Reshaping a nanobody against the GIY-YIG domain of Coxiella burnetii UvrABC system protein C

Target domain: TGSGVYQIQDAQGKVIYVGKARNLQKRVSSYFRRQLDSKTQAMMAQVQSIQTTITRNENEALLLEASFIKQFRPRYNV

Starting nanobody: QVQLQESGGGLVQAGGSLRLSCTTSGFTISTAAISWFRQAPGEEREFVGAIDGLIDDTDYADSVKGRFTISRDNAKNTFYLQMNSLKTEDTAVYYCAKAKYLGGGSHPSSYDYWGQGTQVTVSS

Modelled complex:
């Protein structure tokens, strides 16, 4: 799949983490592996959904990532 | 306790090359996401590039793509930034940082552990 930004959302639809990846499908899939560190496991215990946004290039992804973090102030990015 | 320590900075002529090292401890390097950032005086930290050990993927800022390469040596718990074709604009303090979660993005808030930094100065 494409590159871009992803948003991890809790059961209330609140954005709790924003990330960026060159391969969104591969990155999102990695969060569901069994051998996650304890910090990542704790975050994933709160997760309901992950939303992705494909961007045209790295600069667009970088800007969108920053914009989402500013907009949502996600708990796990702070 | 997670620790990162940069080394390898110095003075180099434009067009030259330099390799930075980020020696780590306290976490599993083969599955971690590590990024390099840089900061010039009076500026905010700028994303340089990232390596994600779990999915074996790398990512670079457009300004360094094709010139800089991130790699790792799991046996030595060390990440590297190979910088080629250096420009005066690359002058900065370079930091390595460990992502809070699996994927490091380009935003500093996604990183919870930082090295002390190493100065790179590119002269014309």
């Amino acid at each position: 799949t494409g590159s871009g930004v992803y948003q991890i959302q809790d059961a209330q639809g609140k954005v709790i983490y924003v990330g960026k990846a060159r391969n969104l499908q591969k990155r999102v899939s990695s969060y569901f592996r069994r051998q996650l560190d304890s910090k990542t496991q704790a975050m994933m215990a709160q997760v309901q959904s992950i939303q992705t946004t494909i961007t045209r290039n790295e600069n667009e992804a970088l800007l969108l990532e920053a914009s989402f973090i500013k907009q949502f102030r996600p708990r796990y990015n702070v | 306790q997670v620790q990162l320590q940069e080394s390898g900075g110095g003075l180099v002529q434009a067009g030259g090359s330099l390799r930075l090292s980020c020696t780590t401890s306290g976490f599993t390097i083969s599955t971690a996401a590590i990024s390099w950032f840089r900061q010039a005086p009076g500026e905010e930290r700028e994303f340089v590039g990232a390596i994600d050990g779990l999915i074996d993927d790398t990512d670079y800022a457009d300004s360094v793509k094709g010139r800089f390469t991130i790699s790792r040596d799991n046996a030595k718990n060390t990440f590297y930034l190979q910088m080629n074709s250096l420009k005066t604009e690359d002058t900065a303090v370079y930091y390595c940082a460990k992502a809070k979660y699996l994927g490091g993005g380009s935003h500093p808030s996604s990183y919870d552990y930082w090295g002390q930094g190493t100065q790179v100065t590119v002269s014309s």

The site is largely helical. The nanobody's CDR2 faces a basic patch made of target K20, R22, K26 and R27, while CDR3 spans target Y17, Y31, T40 and Y76 and the helix bearing E65. Numbering runs sequentially along each chain, without an antibody scheme. All structures and binding outcomes here are computed predictions, and none comes from an experiment.

1. Q: Is predicted binding tighter, looser or the same with I29L in CDR1? A: About the same, so the starting design stays. Neither isoleucine nor leucine makes a lasting contact with the target here. Some CDR3 contacts shift, but exchanging similar hydrophobic side chains away from the site appears to matter little.

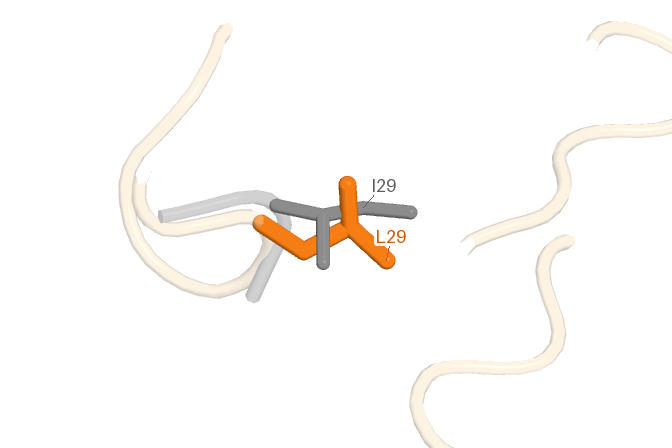
I29L, with no target residue near enough to draw; close-ups show the old side chain in gray, the new one in orange and target residues in blue. Dashes in these pictures mark polar contacts in a single prediction; some don't hold up in repeat predictions, and the text doesn't count them.

2. Q: Is the CDR3 mutant A99G predicted to bind worse than the best design so far? A: No, they are comparable, and A99 is retained. Neither residue steadily touches the target. Elsewhere, binder H107 gains a backbone hydrogen bond to target E65 while binder G103 loses one to target Y17, so the shifts along the loop may cancel out.

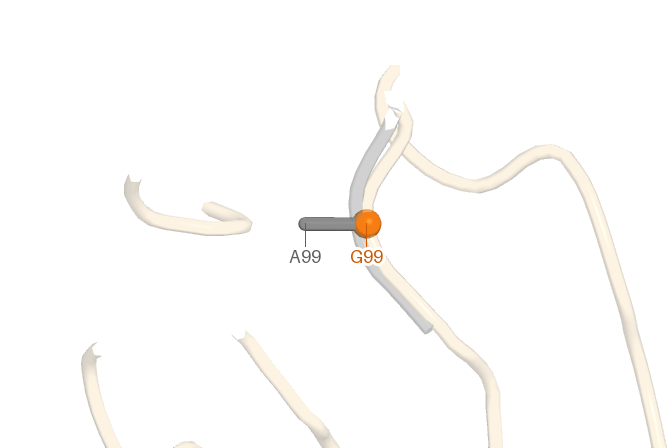
A99G, with no target residue close enough to show.

3. Q: Does Y101V in CDR3 give better predicted affinity? A: Yes, far better, and the replacement is carried forward. Valine nestles against the same target residues as tyrosine: Y17, K39, T40, M43 and Y76. The backbones of binder L102 and G103 gain hydrogen bonds to target T40 and R27, respectively, although L102 gives up some packing. A compact hydrophobic side chain may cover this patch while letting the loop settle more favorably.

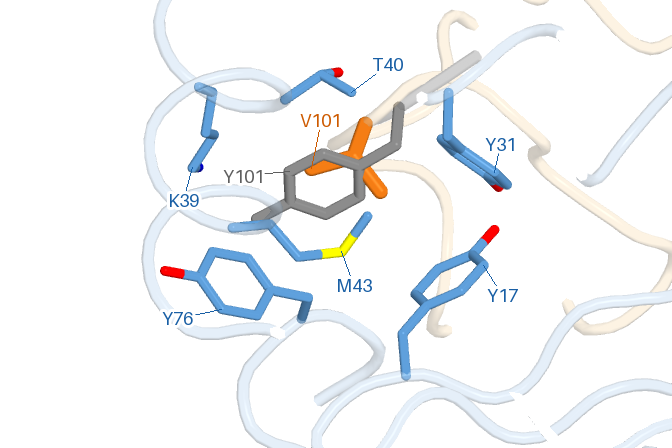
Y101V among target Y17, Y31, K39, T40, M43 and Y76.

4. Q: What is the modelled verdict on I55Q in CDR2: tighter, looser or the same? A: Far looser, so I55 stays. Isoleucine rests against target K26 and S30, whereas glutamine keeps only K26. Target R22 also loses its salt bridge with binder D57 and its hydrogen bond to the backbone of binder T58. A polar amide probably suits the hydrocarbon stem of K26 less well, unsettling CDR2.

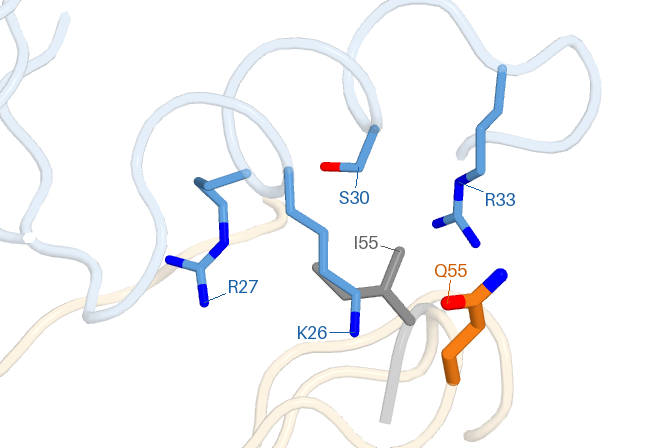
I55Q beside target K26, R27, S30 and R33.

5. Q: Is the CDR3 mutant L102I expected to bind worse than the best design so far? A: Yes, worse, and it is dropped. Both residues lie against target T40 and form backbone hydrogen bonds to Y31 and T40, and isoleucine adds packing with Y31. These local contacts do not explain the loss. The cost may lie in CDR2, where binder D57 loses its salt bridge with target R22.

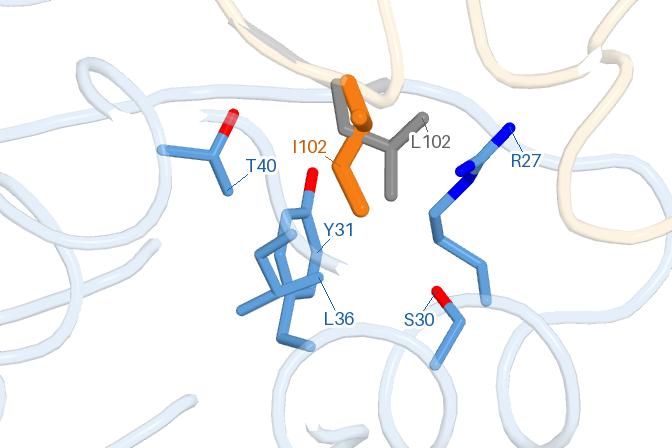
L102I with target R27, S30, Y31, L36 and T40.

6. Q: Does T58E in CDR2 improve computed affinity? A: No, affinity is predicted to be poorer, and T58 stays. Either residue bonds to target R22 through its backbone, and the glutamate forms no salt bridge despite the nearby arginine. Some CDR3 packing is even gained, so the contacts leave the decline unexplained.

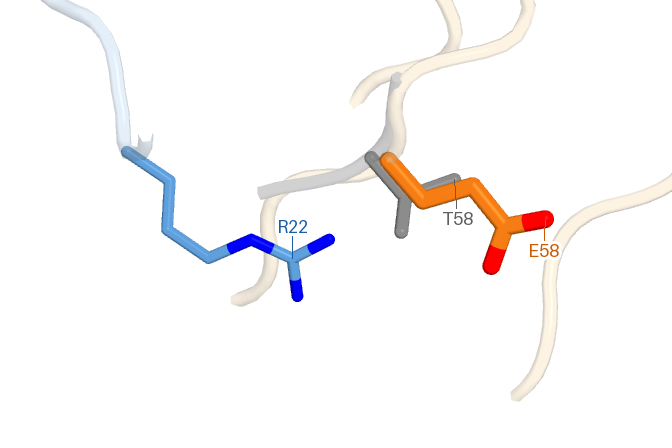
T58E next to target R22.

7. Q: Is modelled binding tighter, looser or the same with S106K in CDR3? A: Far looser, and the mutant is set aside. Serine sits against target K20 and L62 and hydrogen-bonds to E65 through both backbone and side chain. With lysine, the complex cannot be modelled reliably, so its contacts are unknown. Crowding, or repulsion from target K20, is a plausible cause.

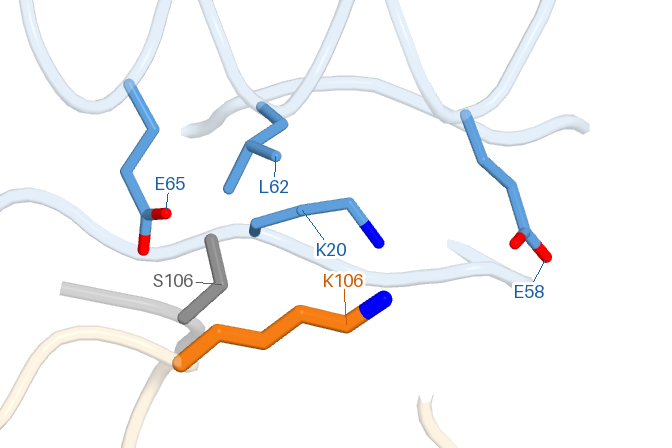
S106K with target K20, E58, L62 and E65.

8. Q: Is S106G, at the same position, predicted to bind worse than the best design so far? A: No, it is slightly better, and it joins Y101V. Glycine gives up serine's packing and side-chain hydrogen bond but keeps the backbone bond to target E65. Binder framework residue F47 now meets target L62. The backbone bond seems to be what counts, and removing the side chain may allow a closer fit.

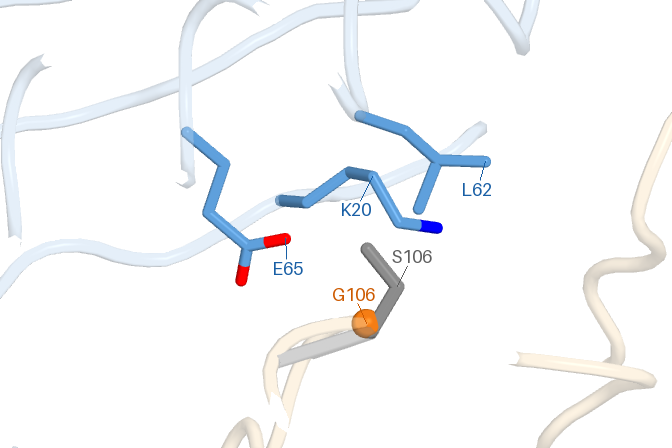
S106G with target K20, L62 and E65.

9. Q: Does D57H in CDR2 give better predicted affinity? A: No, far poorer, so D57 remains. Aspartate forms a salt bridge with target R22, while the histidine mutant has no trustworthy placement on the target. Histidine lacks the negative charge, and losing that pairing is a likely reason.

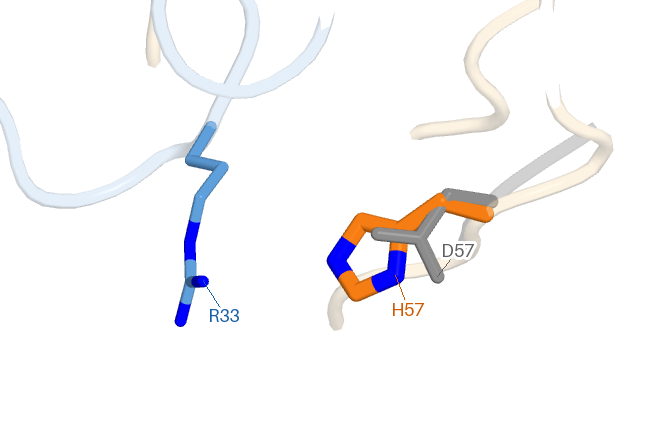
D57H near target R33, with the old binder laid onto the new pose.

10. Q: What is the computed verdict on K100Y in CDR3: tighter, looser or the same? A: Looser, and K100 is kept. Lysine hydrogen-bonds to the backbone of target N77, whereas tyrosine leans on target K39, Y76 and V78. Binder S109 also loses its bond to the N77 backbone. The added aromatic surface apparently fails to repay the lost polar contacts.

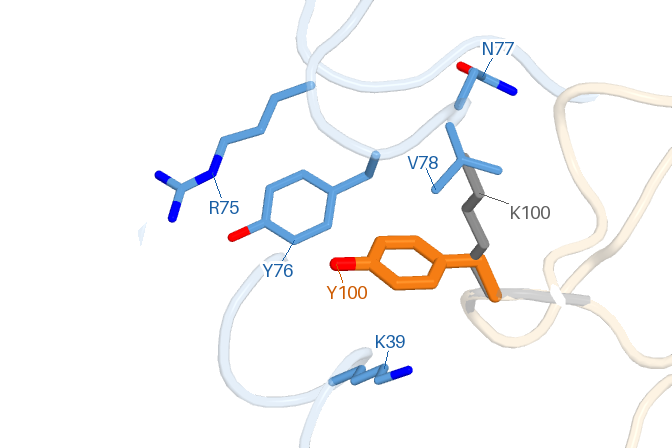
K100Y beside target K39, R75, Y76, N77 and V78.

11. Q: Is the CDR3 mutant G105H expected to bind worse than the best design so far? A: Yes, worse, so G105 stays. Glycine only grazes target Y17, K20 and E65, while histidine presses against Y17 and hydrogen-bonds to it. Meanwhile, binder L54 and I55 lose their packing with target R33 and K26, respectively, as other CDR2 contacts form. Making room for the ring may shift the binder at a net cost.

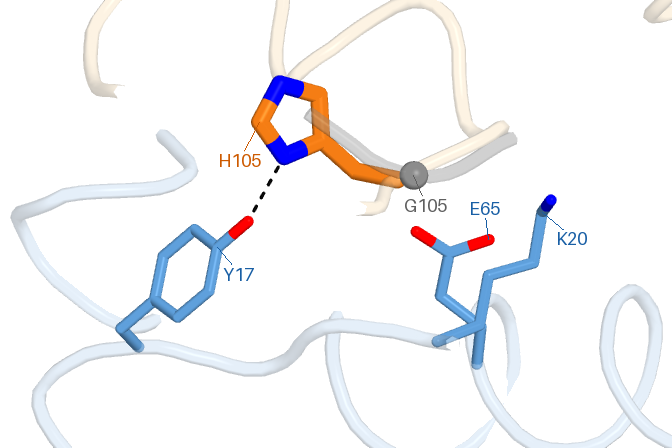
G105H among target Y17, K20 and E65.

12. Q: Does L102Y in CDR3 improve modelled affinity? A: Yes, it is better, and the replacement is carried forward with Y101V and S106G. Tyrosine preserves leucine's packing and backbone hydrogen bonds with target Y31 and T40, and also reaches target R27, S30 and L36. Binder D62 gains a hydrogen bond to the backbone of target E58. The broad ring probably fills this mixed polar and hydrophobic surface better than leucine or isoleucine.

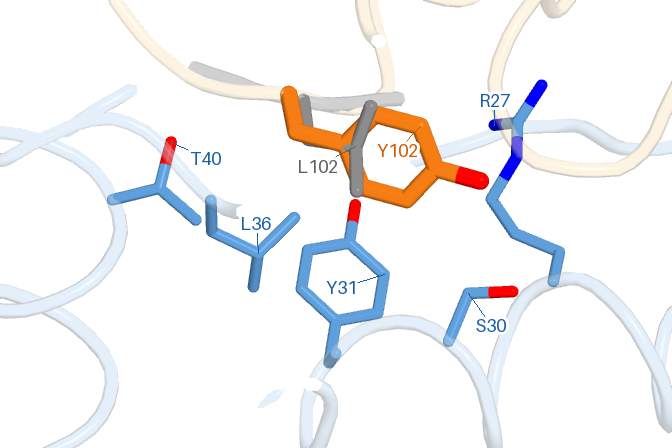
L102Y with target R27, S30, Y31, L36 and T40.

13. Q: Is predicted binding tighter, looser or the same with G103Q in CDR3? A: Looser, and G103 remains. Glycine makes a backbone hydrogen bond to target R27. Glutamine's backbone bonds to target Y17 instead, and the residue lies against R27, which binder Y102 no longer does. The new side chain may compete with its neighbor or disfavor a turn that glycine adopts easily.

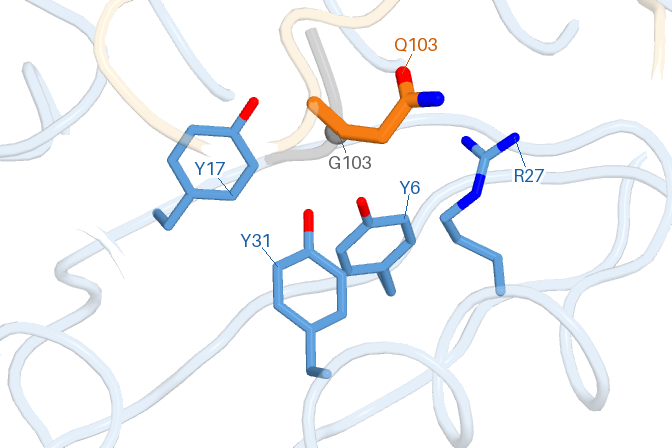
G103Q among target Y6, Y17, R27 and Y31.

14. Q: Is the CDR2 mutant I55N predicted to bind worse than the best design so far? A: Yes, far worse, and it is dropped. Isoleucine rests on target K26, but with asparagine no dependable arrangement of the complex emerges. Together with I55Q, this suggests that the position favors a hydrophobic side chain over an amide of either length.

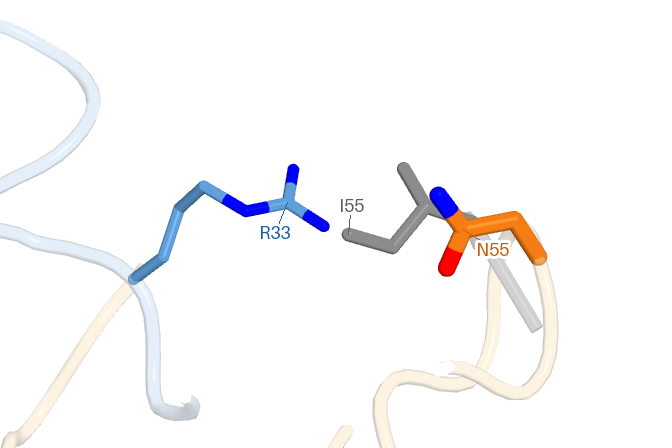
I55N near target R33, with the old binder laid onto the new pose.

15. Q: Does D59Y in CDR2 give better computed affinity? A: No, poorer, so D59 stays. Aspartate forms a salt bridge with target K20 and touches R22, although it sits near the like charge of target E58. Tyrosine still touches R22 and hydrogen-bonds to the K20 backbone. Losing the salt bridge, along with some packing elsewhere, seems to outweigh any relief from repulsion.

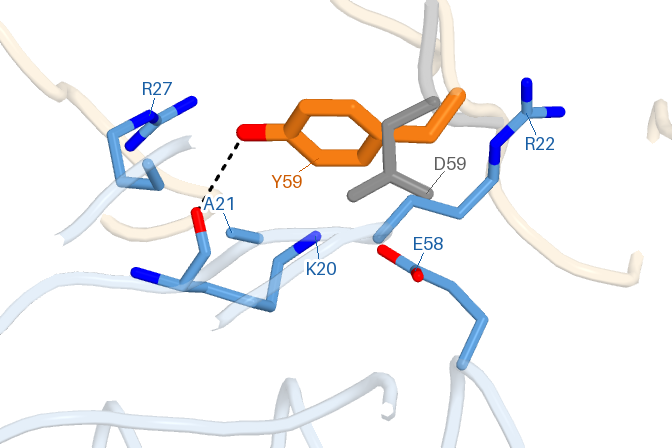
D59Y with target K20, A21, R22, R27 and E58.

The best design overall combines Y101V, L102Y and S106G. It is predicted to bind far better than the starting nanobody, and its interface is modelled with confidence.

Final nanobody: QVQLQESGGGLVQAGGSLRLSCTTSGFTISTAAISWFRQAPGEEREFVGAIDGLIDDTDYADSVKGRFTISRDNAKNTFYLQMNSLKTEDTAVYYCAKAKVYGGGGHPSSYDYWGQGTQVTVSS

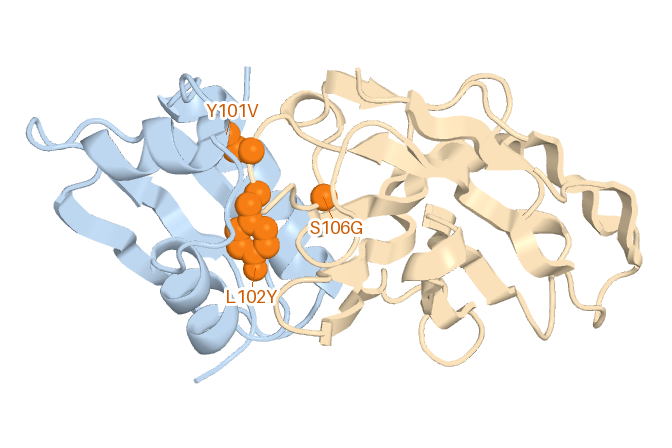
The final complex, with the target pale blue, the binder pale orange and the side chains that differ from the start as orange spheres.

For this target, the predictions favor a CDR3 with a compact hydrophobic residue at 101, facing target Y17, K39, T40 and Y76, and a broad aromatic at 102, spread across target R27, S30, Y31, L36 and T40. Glycine fares best of the residues tried at binder 103, 105 and 106, though only slightly ahead of serine at 106. This stretch bonds to target R27, Y17 and E65 through its backbone.

In CDR2, the predictions favor a hydrophobic residue at 55 against target K26, and aspartates at 57 and 59 paired with target R22 and K20. Binder D52 also pairs with target R27, but is untested. The predictions disfavor amides at binder 55, loss of the acids at 57 or 59, and bulky side chains at 103, 105 or 106. They also argue against glutamate at 58, tyrosine at 100 and isoleucine at 102, each of which adds some contacts yet weakens modelled binding.